Scientist: Which surface of the target does the binder cover?

Colleague: The target is an arsenate reductase-like glutaredoxin family protein from Cytophagales. The binder, a nanobody, lies across a strand and its neighboring helices and loops. Every structure and binding effect here is a computed prediction, not a measurement.

Scientist: The target sequence is: MLSEGEFLFIYNSNQLEDKRARGYAITIDKLKINEIDIHKDHLTPKQIAEIADILDVSIGDLYREGSRSAYEQFTDEELIKVLAQDASKMRTPIVLSKEASFFVGSSFELIKEKLETYEIQEEHANKSER

The starting nanobody is: QVQLQESGGGLVQAGGSLRLSCAASGRTKNLQNVGWFRQAPGKEREFVAAVEWLGPSTYYADSVKGRFTISRDNAKNTVFLQMNSLKPEDTAVYYCAGSNSEELSDNEEDYSYWGKGTQVTVSS

Predicted structure:
């Protein structure tokens, strides 16, 4: 799913806050940011499992709403199936990368700051290797 | 997985101080925030304070503002909760929690990783 130096921005274009967050993310000229719009292209069960593994969270943590206890009674397979069938239930936006992966918060200016911070760290590491 | 281990709990008289520590280990590169929650006997777990893992921002529950200070030492992968002017109503099990969401949150549902807790008892 991920190549070194690439960022994957997963969002739902049917969600206003996701579109606003995307608007801030795409202003960063020097990062290679690939996008997945889960409204247009539903995630496969394999992709959902990979996202949870990369984020290092449970499948239940990928759900937009509900308490963690609400998901304890279901298997990962059952939870994944629902997310694959209904993109609106998935917590988005998500940033995935080899460096760090995280859920995007409601402060849209923070997503730009976070991505630029990783760009600076990546440039510093590359220079240090020379 | 991220593992969180609390320490520093104990028995203290009202007006006293304690410092809690939360050591993070494992796959911490995705960690965005660390917070403290507490649960008194017979009560719901409640938010205490949170701090950005790699930034300066902090957030406190109103009941602890001015008395508690959250901080971190990234070289040690450790977050601290300095608790001053302790009151009997601060008696609780204190839990360290970690979140992979970039926004500071007082909602326990936003936290994916939890320690086992450390007991703080404030006697009058």
């Amino acid at each position: 799913m991920l190549s070194e130096g690439e960022f994957l921005f997963i969002y739902n274009s049917n969600q206003l806050e996701d579109k606003r967050a995307r608007g801030y993310a795409i202003t960063i000229d020097k990062l290679k940011i690939n996008e997945i719009d889960i409204h247009k292209d539903h995630l496969t069960p394999k992709q959902i499992a990979e996202i949870a593994d990369i984020l290092d969270v449970s499948i239940g943590d990928l759900y937009r709403e509900g308490s963690r206890s609400a998901y304890e009674q279901f298997t990962d397979e059952e939870l994944i199936k629902v997310l694959a069938q209904d993109a609106s239930k998935m917590r988005t936006p998500i940033v995935l990368s080899k460096e760090a992966s995280f859920f995007v918060g409601s402060s849209f200016e923070l997503i730009k700051e976070k991505l630029e911070t990783y760009e600076i760290q990546e440039e510093h590491a590359n220079k240090s290797e020379r | 997985q991220v593992q969180l281990q609390e320490s520093g709990g104990g028995l203290v008289q009202a007006g006293g101080s304690l410092r809690l520590s939360c050591a993070a280990s494992g796959r911490t590169k995705n960690l965005q925030n660390v917070g403290w929650f507490r649960q008194a006997p017979g009560k719901e777990r409640e938010f205490v304070a949170a701090v950005e893992w790699l930034g300066p921002s902090t957030y406190y529950a109103d009941s602890v503002k001015g008395r508690f200070t959250i901080s971190r030492d990234n070289a040690k992968n450790t977050v601290f909760l300095q608790m001053n002017s302790l009151k009997p109503e601060d008696t609780a099990v204190y839990y360290c929690a970690g979140s992979n969401s970039e926004e500071l949150s007082d909602n326990e549902e936003d936290y994916s990783y939890w320690g086992k807790g450390t007991q703080v008892t404030v006697s009058s």

Numbering runs sequentially along each chain, with no antibody scheme. Each variant is compared with the parent, the best design so far. What does S112R do in the binder's CDR3?

Colleague: It is computed to be strongly unfavorable. Serine hydrogen-bonds to target D61, whereas the arginine variant has no reliable pose. Such a long, positive side chain may fit poorly near target R68 and R91.

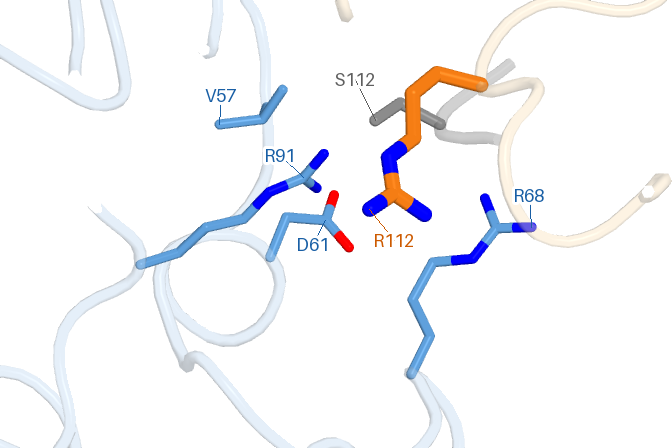
S112R near target D61, R68 and R91, with the old side chain gray, the new one orange and target residues blue. Here and below, any dashes link polar atoms that lie close in one sampled model; the text follows the consensus of the predictions, so the two can differ.

Scientist: And K29Y, in CDR1?

Colleague: That is also computed to be very unfavorable. Lysine rests against target E99 and hydrogen-bonds to the backbone of target K98. With tyrosine, the complex cannot be placed confidently; losing a positive charge beside E99 may matter.

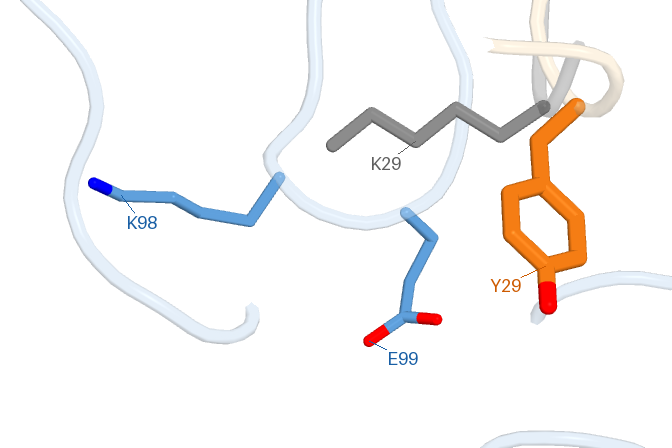
K29Y, laid onto the earlier design's pose, near target K98 and E99.

Scientist: What about N30D/E109K, spanning CDR1 and CDR3?

Colleague: The pair is computed to be highly unfavorable. Binder N30 hydrogen-bonds to the target backbone at I54, L55 and S101, while binder E109 touches target S67. No dependable pose remains. Aspartate lacks asparagine's hydrogen-bond donor, but either substitution could be responsible.

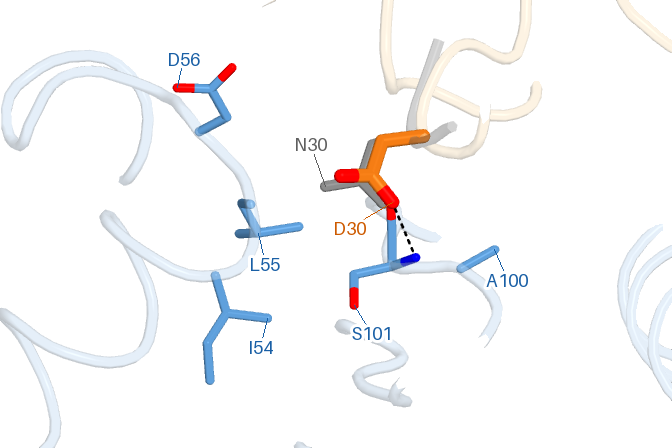
N30D near target I54, L55 and S101.

Scientist: How does Q32E/N100K fare in those same loops?

Colleague: It is computed to be strongly unfavorable. Binder Q32 touches target F102 and hydrogen-bonds to target K114; binder N100 bonds to the target backbone at L55 and F103. The variant's pose is too uncertain to show which change hurts.

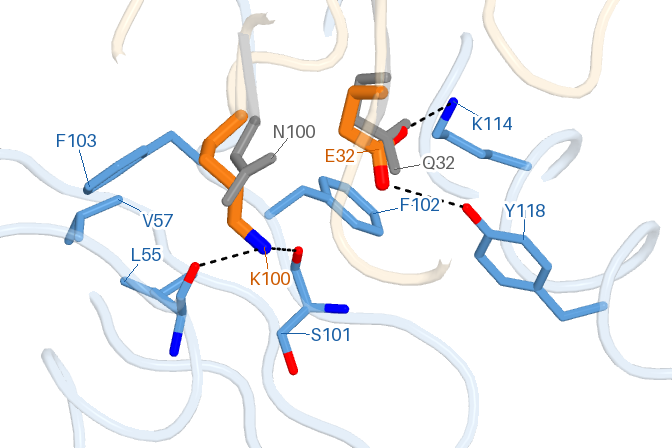
Q32E/N100K near target L55, F102, F103 and K114.

Scientist: What happens with L54R in CDR2?

Colleague: This substitution is computed to be favorable, so it enters the parent. Neither leucine nor arginine touches the target consistently. Elsewhere, binder Q1 loses a hydrogen bond to target D56, and binder K29 loses contact with target E99. The contacts don't explain the gain.

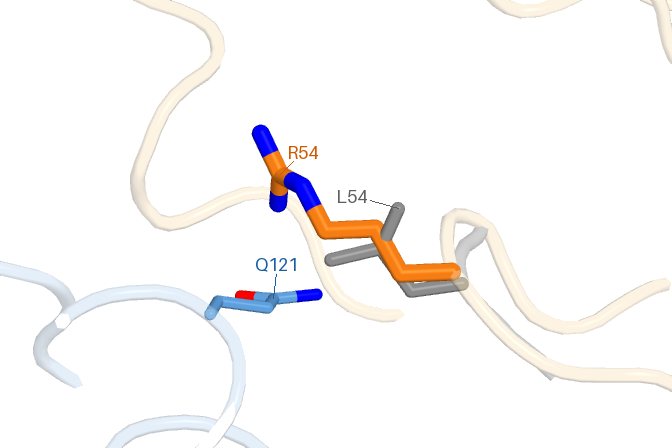
L54R with target Q121.

Scientist: And R27D/S101V, in CDR1 and CDR3?

Colleague: Together they are computed to be favorable, and both carry forward. Binder position 27 trades a salt bridge with target D56 for a glancing contact. Binder S101 only grazes target R91 and F103, while valine settles against F103. That nonpolar contact may outweigh the lost bridge, though neither substitution is tested alone.

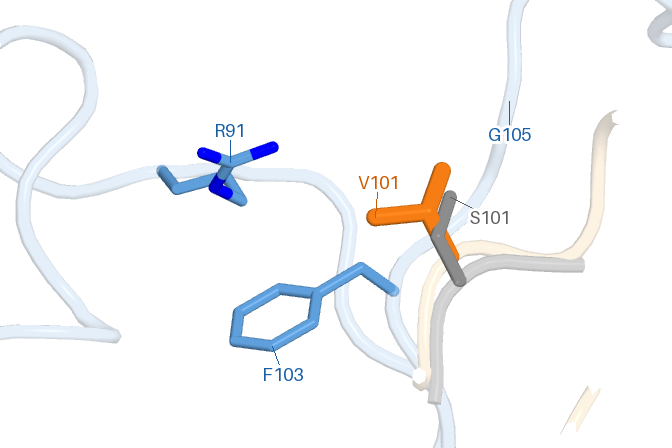
S101V near target R91, F103 and G105.

Scientist: What does Y113L do at the end of CDR3?

Colleague: The change is computed to be unfavorable. Tyrosine hydrogen-bonds to the backbone of target D56; leucine has no hydroxyl and makes no lasting contact. Binder Q1 also loses its backbone bond to D56, so tyrosine may help secure this edge.

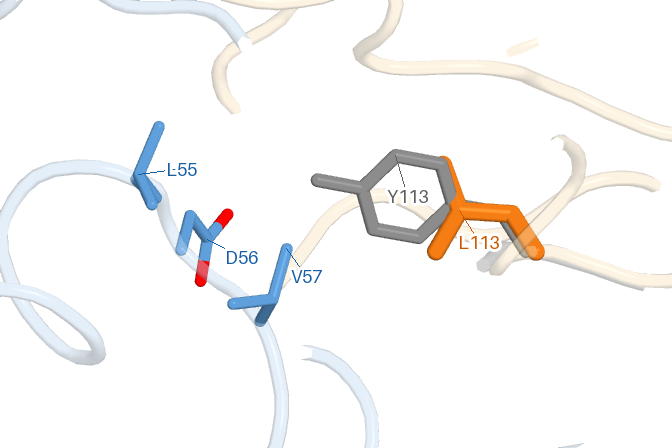
Y113L near target L55, D56 and V57.

Scientist: How about E102I, also in CDR3?

Colleague: It is computed to be favorable and joins the parent. Glutamate lies against target F102, V104 and G105. Isoleucine gives up G105 and a hydrogen bond there, keeps the backbone pairing with target F103, and adds target L110, I111 and K114. This largely hydrophobic patch probably prefers a nonpolar side chain. Meanwhile, binder E52 forms a salt bridge with target K114 as binder Q32 releases it, and binder E103 gains a hydrogen bond to target S107.

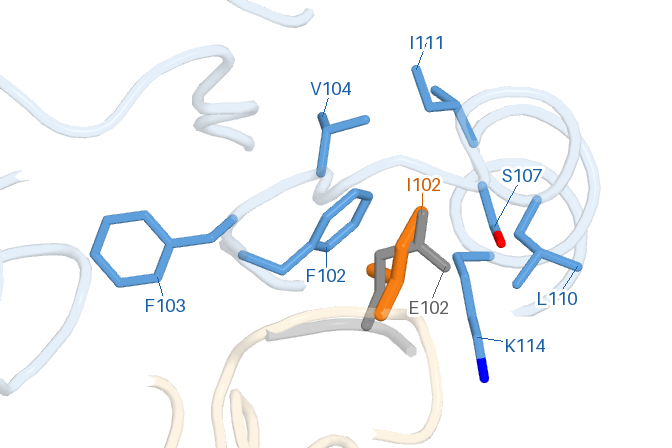
E102I among target F102, V104, L110, I111 and K114.

Scientist: And next door, E103I?

Colleague: There, isoleucine is computed to be strongly unfavorable. Glutamate hydrogen-bonds to both the backbone and side chains of target S106 and S107. Isoleucine touches target S107 and L110 but makes none of those bonds. This serine-bearing loop seems to need a polar partner.

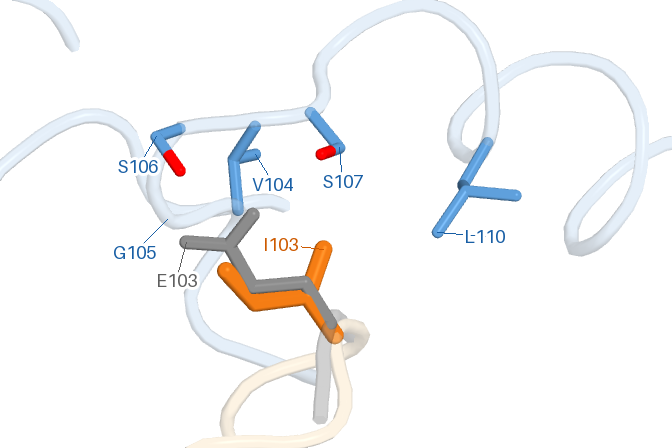
E103I near target S106, S107 and L110.

Scientist: What comes of K29V/N30G in CDR1?

Colleague: The combination is computed to be very unfavorable. Valine loses lysine's contact with target E99. Glycine merely brushes target L55, giving up asparagine's three backbone partners. Both losses plausibly contribute, but their shares are unknown.

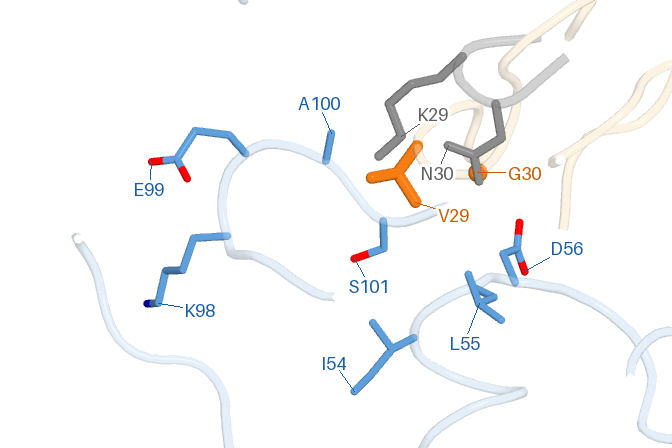
K29V/N30G near target I54, L55, E99 and S101.

Scientist: And E52M/E109S, in CDR2 and CDR3?

Colleague: This variant is computed to be unfavorable. Methionine loses the salt bridge to target K114, although binder Q32 regains its hydrogen bond there. Serine keeps the backbone bond to target R91 but no longer touches target G66. The lost charge pair is a plausible cause, though it isn't isolated.

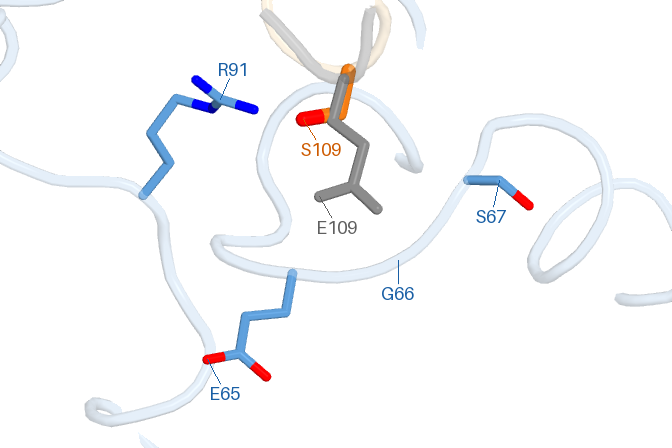
E109S near target G66 and R91.

Scientist: What about S112G in CDR3?

Colleague: Glycine is computed to be highly unfavorable. In this parent, serine bonds through its backbone to target R68, and glycine does the same. The contacts leave the drop unexplained; extra loop flexibility is one possibility.

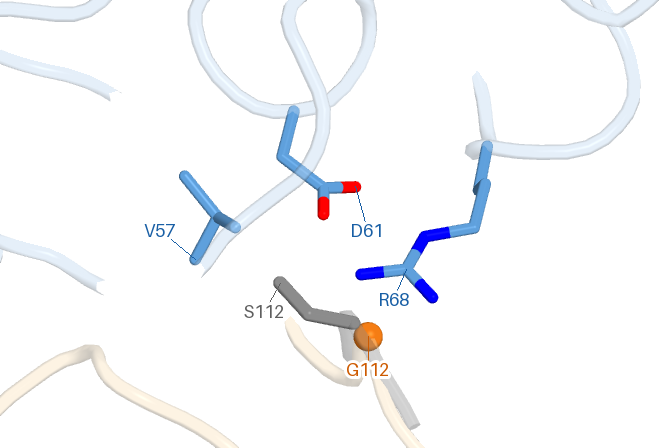
S112G near target V57, D61 and R68.

Scientist: And S112T?

Colleague: Threonine is computed to be unfavorable, though less so than glycine. The backbone bond to target R68 again survives. With arginine, glycine and threonine all falling short, I infer that serine's size and conformational preferences suit this spot.

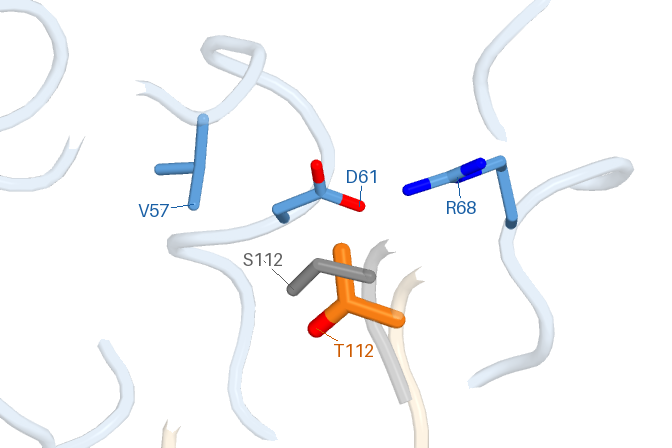
S112T near target V57, D61 and R68.

Scientist: How does I102F fare in the binder's CDR3?

Colleague: It is computed to be unfavorable. The ring keeps contact with target F102, L110 and K114 and the substitution adds a backbone bond to target G105, but target V104 and I111 drop away. Binder E52 also loses its bridge to K114, which binder Q32 bonds to instead. Shape apparently matters along with hydrophobicity.

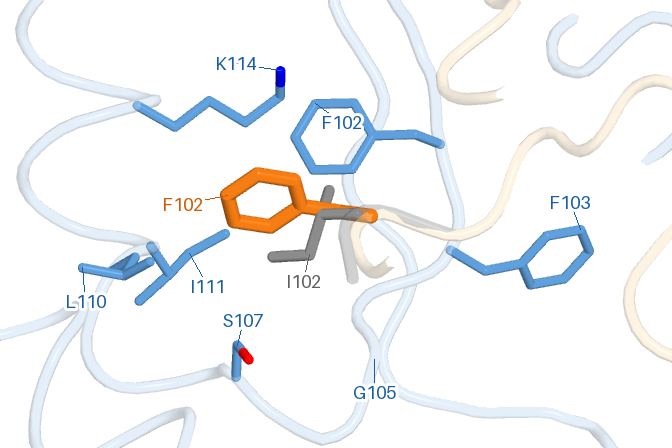
Binder I102F near target F102, L110, I111 and K114.

Scientist: What does K29M do in CDR1?

Colleague: On its own, it is computed to be strongly unfavorable. Methionine still touches target E99 and adds target A100, so lost packing isn't the explanation. Like tyrosine and valine, it lacks lysine's charge, which may complement E99.

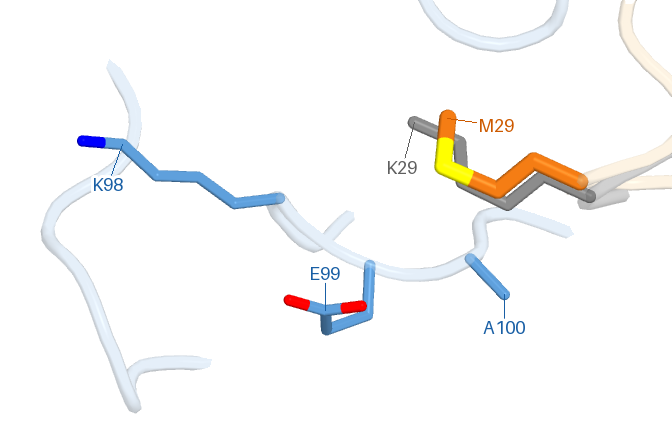
K29M near target K98, E99 and A100.

Scientist: And E52W in CDR2?

Colleague: Tryptophan is computed to be very unfavorable. It leans against target K114 where glutamate makes a salt bridge. As the methionine variant also suggests, this lysine seems better served by an opposite charge.

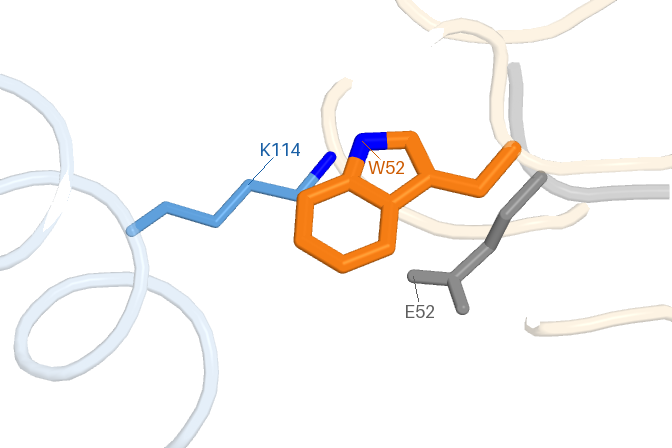
E52W beside target K114.

Scientist: What about N100K by itself, in CDR3?

Colleague: It is computed to be strongly unfavorable. Lysine preserves asparagine's hydrogen bonds to target L55 and F103, and its packing against F103. However, binder N30 loses its bond to L55. The longer, charged side chain may disturb that shared network.

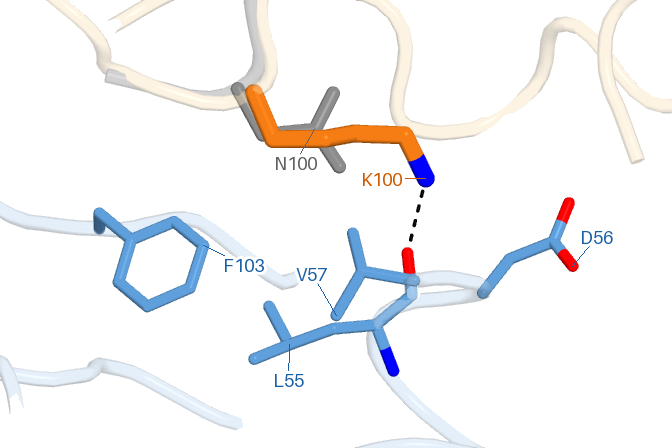
N100K near target L55, D56, V57 and F103.

Scientist: And N100Y?

Colleague: That substitution is computed to be highly unfavorable too. Tyrosine keeps the backbone pairing with target F103 and spreads over target L55, D56 and V57, but loses the hydrogen bond to L55. Both replacements suggest that this site suits a compact polar residue.

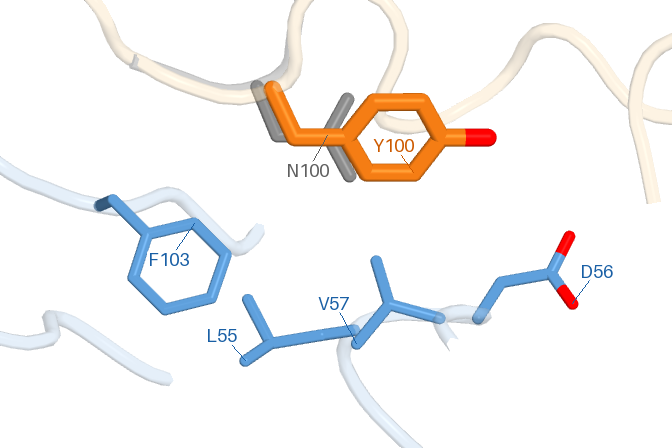
N100Y near target L55, D56, V57 and F103.

Scientist: Which design is best overall?

Colleague: The one carrying R27D/L54R/S101V/E102I. It is computed to be far more favorable than the start, with a confidently predicted interface.

Its sequence is: QVQLQESGGGLVQAGGSLRLSCAASGDTKNLQNVGWFRQAPGKEREFVAAVEWRGPSTYYADSVKGRFTISRDNAKNTVFLQMNSLKPEDTAVYYCAGSNVIELSDNEEDYSYWGKGTQVTVSS

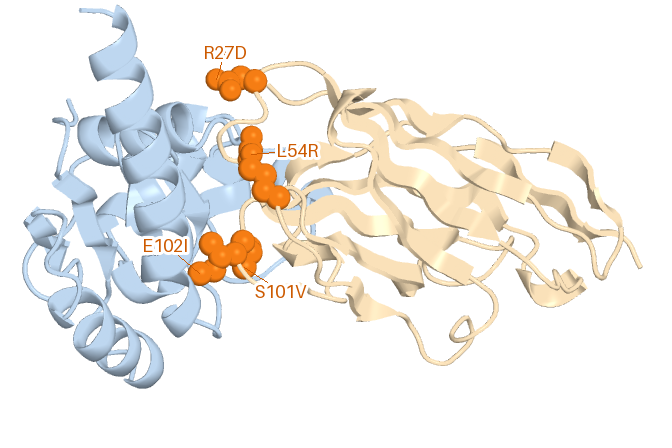
The final complex, with the target pale blue, the binder pale orange and side chains that differ from the start as orange spheres.

Scientist: So what does this target want from a binder?

Colleague: The predictions favor a CDR3 that pairs its backbone with target F103 at binder positions 100 and 102. Isoleucine at 102 suits the patch formed by target F102, V104, L110 and I111. Valine at binder 101 rests against target F103, though its benefit is seen only together with R27D.

Around that core, they favor specific polar partners: binder N30 and N100 for the backbone around target L55, binder E103 for target S106 and S107, and binder Y113 for target D56. Charges are best matched, with binder E52 facing target K114 and binder K29 beside target E99. Binder S112 is preferred and R54 helps, for reasons the contacts don't reveal.

Avoid long or bulky side chains at binder 100, phenylalanine at 102, and nonpolar replacements for those polar partners, even when they add contact with the target.